# Editing a nanobody against a STAS domain-containing protein

The target, a STAS domain-containing protein from Leptospiraceae: MEIKDLDYNIQYDEATKTVKFTGSIRLQNLPAYEPIKLFLRDVAKLCQGALLTMDFRELQFVNSSGITTLSMFIIDSRKSATYQIKIKGSLNVSWQSKSLSNFKKLWDQVVLEIS

The starting nanobody: QVQLVESGGGLVQPGGSLRLSCAASGFTFSPNYDALLGWFRQAPGQGLEAVAAILVGESFIYYADSVKGRFTISRDNSKNTLYLQMNSLRAEDTAVYYCAAMIFDLRRGSTASLYWGQGTLVTVSS

Numbering is sequential along each chain, with no antibody scheme. The site is mostly helical. Nanobody CDR1 meets target S64 and T68, CDR2 covers target L30 and M72, and the framework reaches target R78 and K79. CDR3 lies between the target's V62–I67 stretch and its K98–K105 helix.

None of these binders has been made or tested, so every structure and binding effect is a prediction. Each mutant is built from and compared with the reference, the best design so far, which is initially the starting nanobody.

1. D34→F/S113→A replaces two nanobody hydrogen-bonding groups: D34 bonds to target S64, and S113 to target K98. The pair is predicted to destabilize the complex strongly. The mutant cannot be placed reliably on the target, so its contacts are unknown. Losing either bond could contribute.

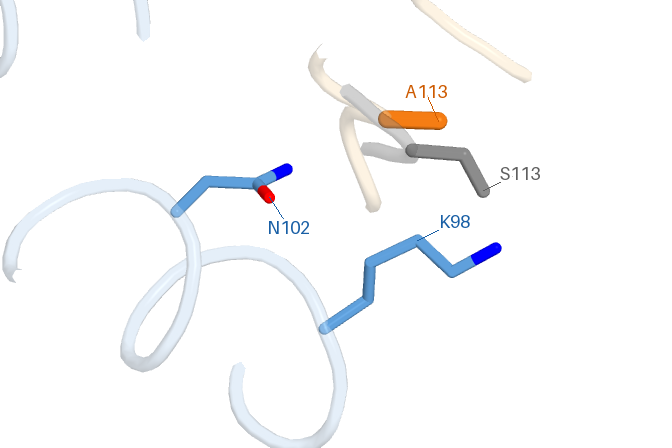
S113→A beside target K98 and N102, with the old side chain gray, the new one orange and target residues blue. These views use one predicted model apiece and draw its polar contacts as dashes; the text counts only contacts that most of the models share.

2. In G57→S/S110→G/A112→H, the old G57 has no steady contact, S110 hydrogen-bonds to target V62, S64 and S99, and the A112 backbone bonds to target S99 and N102. These edits are predicted to stabilize the complex, and the mutant becomes the reference. H112 keeps the backbone bonds and adds packing against target I67, S99 and N102. G110 bonds backbone to backbone with target V62, while S57 stays unengaged. Histidine may fill space that alanine leaves empty, though the three edits share the credit.

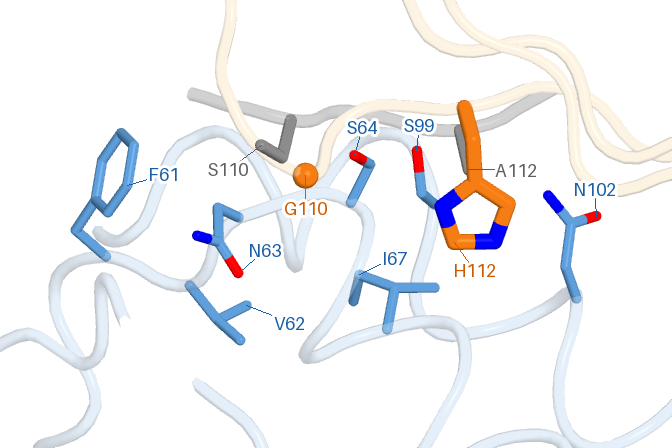
S110→G/A112→H among target V62, S64, I67, S99 and N102.

3. L36→T/T111→Q/H112→Y alters the leucine lying on target T68, the threonine against target K98 and the new histidine. The prediction is a large destabilization. T36 now hydrogen-bonds to target T68, while Q111 and Y112 keep their predecessors' partners. The contacts do not explain so large a loss, although a shorter, more polar residue at 36 may cover the surface less well.

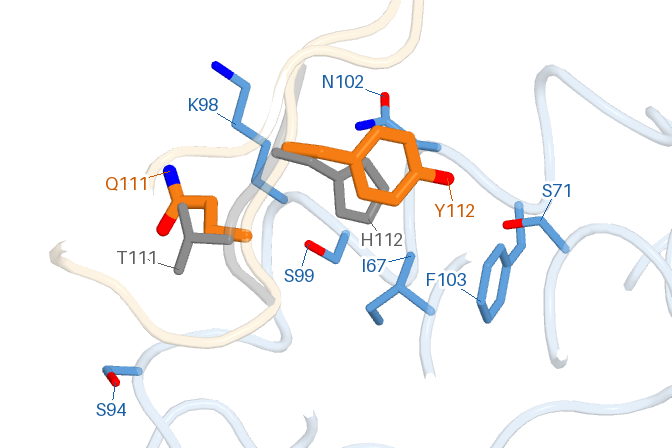
H112→Y/T111→Q with target I67, K98, S99 and N102.

4. G110→Y/T111→S changes the glycine bonded to target V62 and the threonine resting on target K98. This mutant is predicted to destabilize the complex. Y110 lies against target F61, N63 and S64, but the backbone bond is gone, and S111 only grazes target W95 and S99. The ring's packing may not repay those losses.

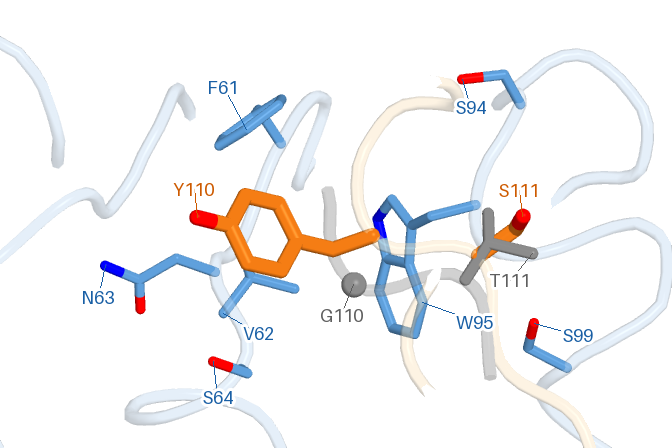
G110→Y/T111→S near target F61, N63, S64 and W95.

5. G109→L/G110→P replaces two glycines, one brushing target F61 and V62, the other bonded to the target V62 backbone. The complex is predicted to be stabilized, making this the new reference. L109 packs against target F61, N63 and S64, and P110 against target F61, V62 and W95. Proline has no backbone NH to donate, but nonpolar contact and a stiffer loop plausibly outweigh the lost bond.

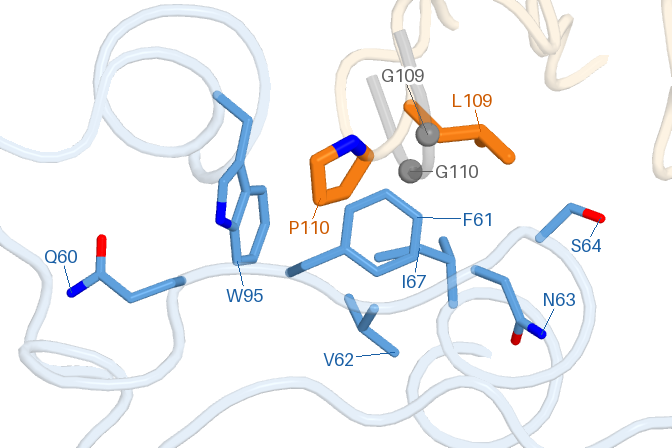
G109→L/G110→P with target F61, V62, N63, S64 and W95.

6. P110→F/H112→L exchanges that proline and the histidine lying on target I67, S99 and N102. Together they are predicted to destabilize the complex severely. F110 meets target F61 and N63 but no longer packs with V62 or W95. L112 loses target I67 and its backbone bond to target S99. Both newcomers are hydrophobic, which suggests that shape matters here beyond greasiness.

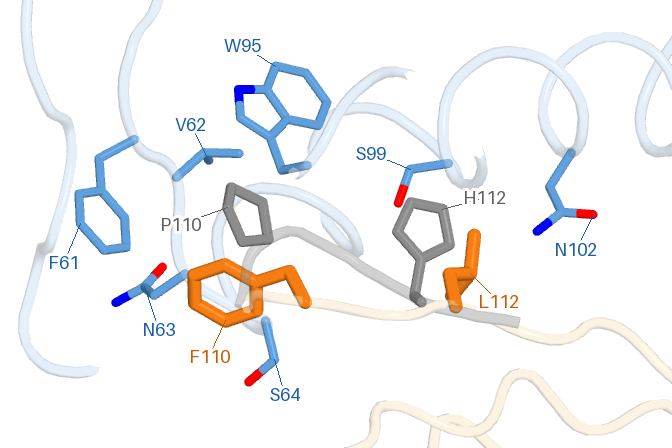
P110→F/H112→L beside target F61, W95, S99 and N102.

7. L109→G/P110→G/H112→S changes the residues covering target F61, W95 and I67. Destabilization is predicted. G110 regains its bond to target V62, and S112 bonds to target S99 and N102 through both backbone and side chain, but the packing at all three positions disappears. Hydrogen bonds seem a poor substitute, perhaps because they largely replace bonds to water.

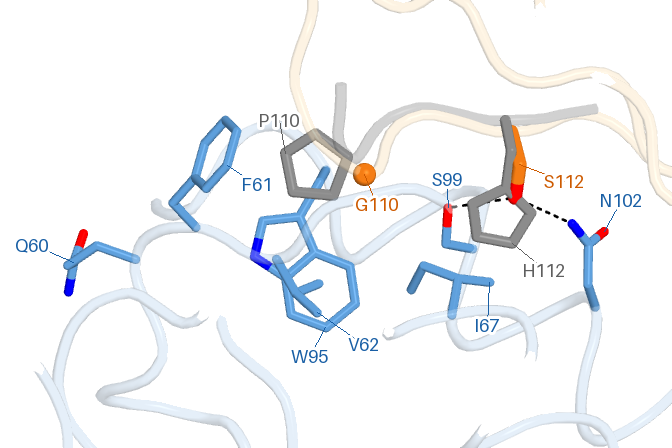
P110→G/H112→S with target V62, I67, W95, S99 and N102.

8. Y62→I/P110→V edits the tyrosine on target M72 and the proline on target F61, V62 and W95. The mutant is predicted to destabilize the complex greatly. I62 still reaches target M72, whereas V110 meets only target F61 and N63. Neighboring L109 and T111 lose target S64 and K98, respectively, hinting that proline holds the loop in shape. The lost aromatic ring may also count.

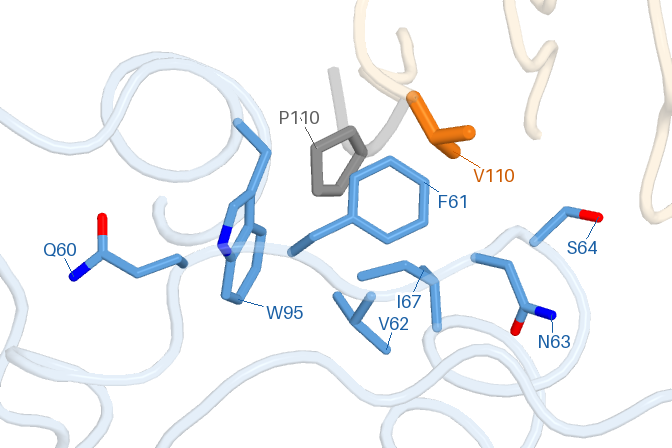
P110→V near target F61, V62, N63 and W95.

9. In L36→D/F104→N/L106→Y, nanobody L36 starts on target T68, F104 on target S64 and I67, and L106 at the edge of target S64. A much less stable complex is predicted. No dependable binding geometry emerges. Putting charged or polar groups where nonpolar ones cover the target is a likely cost, though the edits cannot be separated.

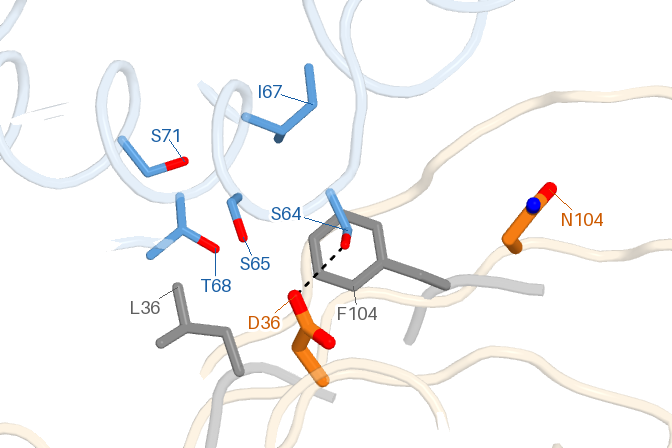
L36→D/F104→N beside target S64, I67 and T68.

10. L109→V/L114→G shortens two leucines, the first against target F61, N63 and S64, the second against target N102 and K105. This is predicted to destabilize the complex strongly. The nanobody shifts: V109 retains only target F61, G114 hardly reaches target N102, and P110 leaves target V62 and W95. The leucines may brace opposite ends of this CDR3 segment.

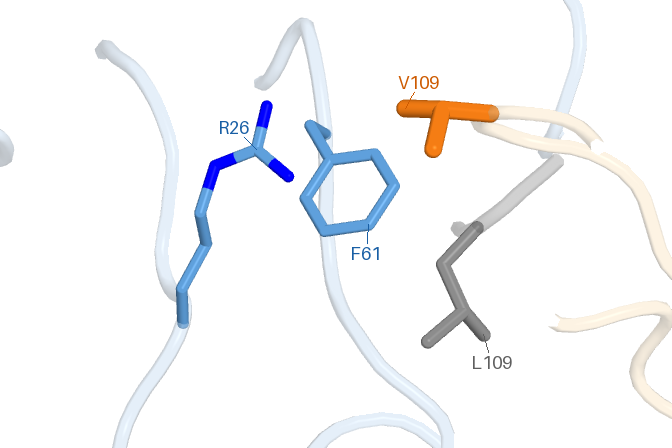
L109→V near target R26 and F61, with the old binder laid onto the new pose.

11. E58→W/L109→K replaces the leucine on target F61 and a glutamate that hydrogen-bonds to target S65 and the target L30 backbone. The predicted destabilization is large, and the mutant's placement is too uncertain to yield contacts. Tryptophan cannot accept hydrogen bonds as a carboxylate does, and lysine brings charge to a nonpolar contact, so either could be responsible.

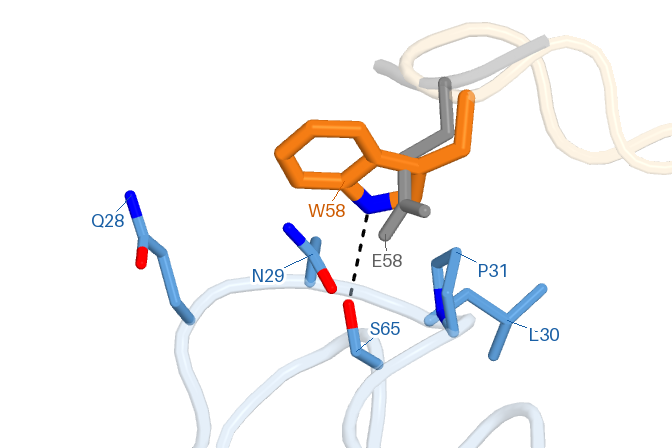
E58→W with target N29, L30 and S65.

12. T111→Y/S113→D changes the threonine against target K98 and a serine now just skimming target N102. Predicted stability is essentially unchanged, and the reference stays. Y111 hydrogen-bonds to target S94 and packs with target S94 and W95, while D113 forms a salt bridge to target K98. The cost of shedding water may cancel these attractive-looking contacts.

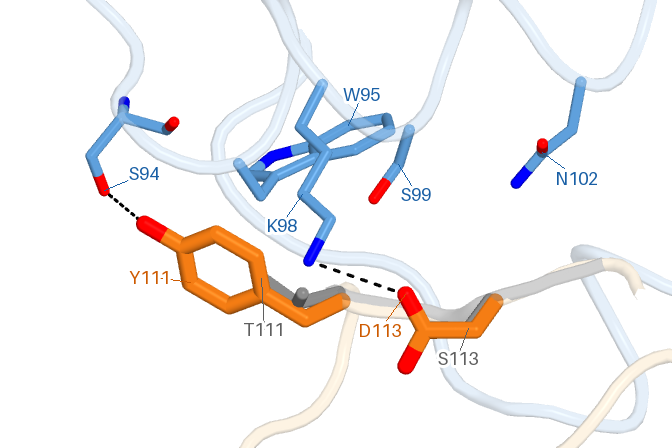
T111→Y/S113→D beside target S94, W95 and K98.

13. Y62→R/P110→V returns to the tyrosine on target M72 and the proline on target F61, V62 and W95. The edits are predicted to destabilize the complex sharply. R62 keeps target M72 and adds a salt bridge to target D76, and V110 keeps proline's partners, so their own contacts do not explain the result. As in mutant 8, L109 loses target S64 and T111 loses target K98, again suggesting a disturbed loop.

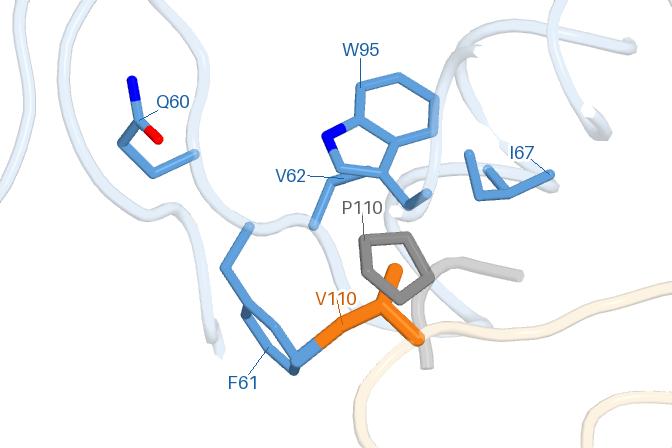
P110→V among target F61, V62, I67 and W95.

14. M102→N/L114→Q puts amides in place of a methionine loosely touching target I67, S71 and L106 and the leucine on target N102 and K105. The complex is predicted to be heavily destabilized, with no trustworthy arrangement to inspect. This fits mutant 10 in suggesting a need for nonpolar bulk at 114, though neither isolates that position.

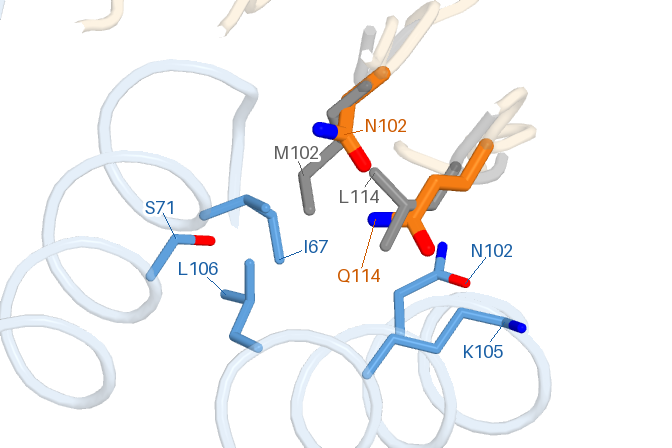
M102→N/L114→Q with target I67, S71, N102, K105 and L106.

15. P31→E/I61→T edits CDR1 and CDR2 residues that have no steady contact with the target. The pair is predicted to stabilize the complex and is carried into the reference. Neither new residue engages the target. Nanobody F60 regains the contact with target M72 seen at the start, so an indirect effect on loop position is possible, but the cause is unclear.

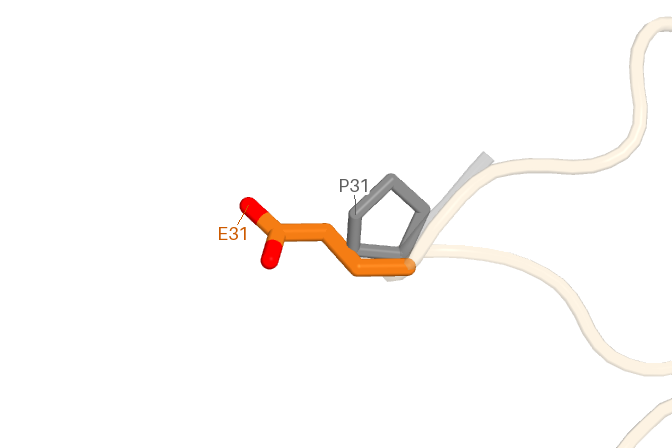
P31→E, with no target residue close enough to draw.

16. E58→R/T111→Q reverses the charge of the residue bonded to target L30 and S65 and changes the threonine on target K98. Strong destabilization is predicted. R58 loses both bonds and instead reaches the target Q28 backbone, while Q111 moves onto target W95. As in mutant 11, a missing acceptor at 58 is a plausible cause, although T111→Q also appears in mutant 3 and may contribute.

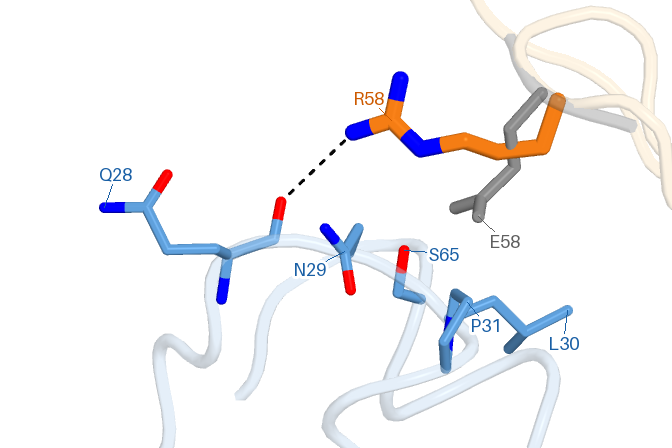
E58→R beside target Q28, N29, L30 and S65.

The best design overall is mutant 15, which is predicted to form a far more stable complex than the starting nanobody. Relative to the start, it carries P31→E/G57→S/I61→T/G109→L/S110→P/A112→H.

Its sequence: QVQLVESGGGLVQPGGSLRLSCAASGFTFSENYDALLGWFRQAPGQGLEAVAAILVSESFTYYADSVKGRFTISRDNSKNTLYLQMNSLRAEDTAVYYCAAMIFDLRRLPTHSLYWGQGTLVTVSS

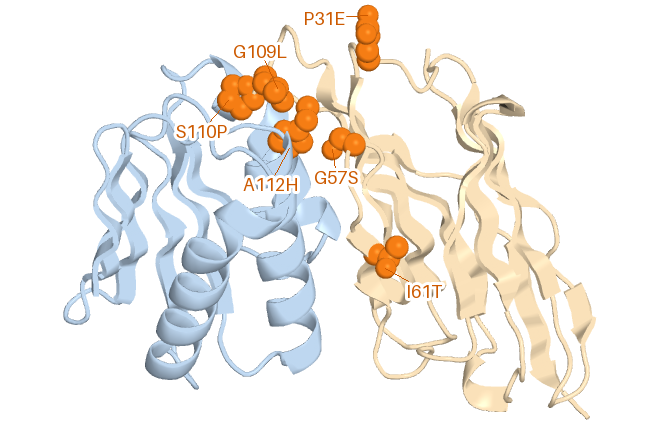
The final complex, with the target pale blue, the nanobody pale orange and side chains that differ from the start as orange spheres.

The predictions favor a CDR3 that fits closely over the target's nonpolar groups: leucine at 109 and proline at 110 on the patch formed by target F61, V62 and W95, histidine at 112 combining packing with backbone bonds to target S99 and N102, and leucine at 114 along the same helix. They also favor keeping the nanobody's hydrogen-bond acceptors D34 and E58, which face target S64 and S65, and its hydrophobic or aromatic L36, Y62 and F104. Since every mutant combines edits, these preferences at single positions are inferences.

Designs fare worse in the predictions when they shrink these packing residues or make them polar, put a large aromatic ring at 110, or remove either carboxylate. Extra hydrogen bonds and salt bridges bring no dependable gain in predicted binding, so a close-fitting side chain is the better choice on this target.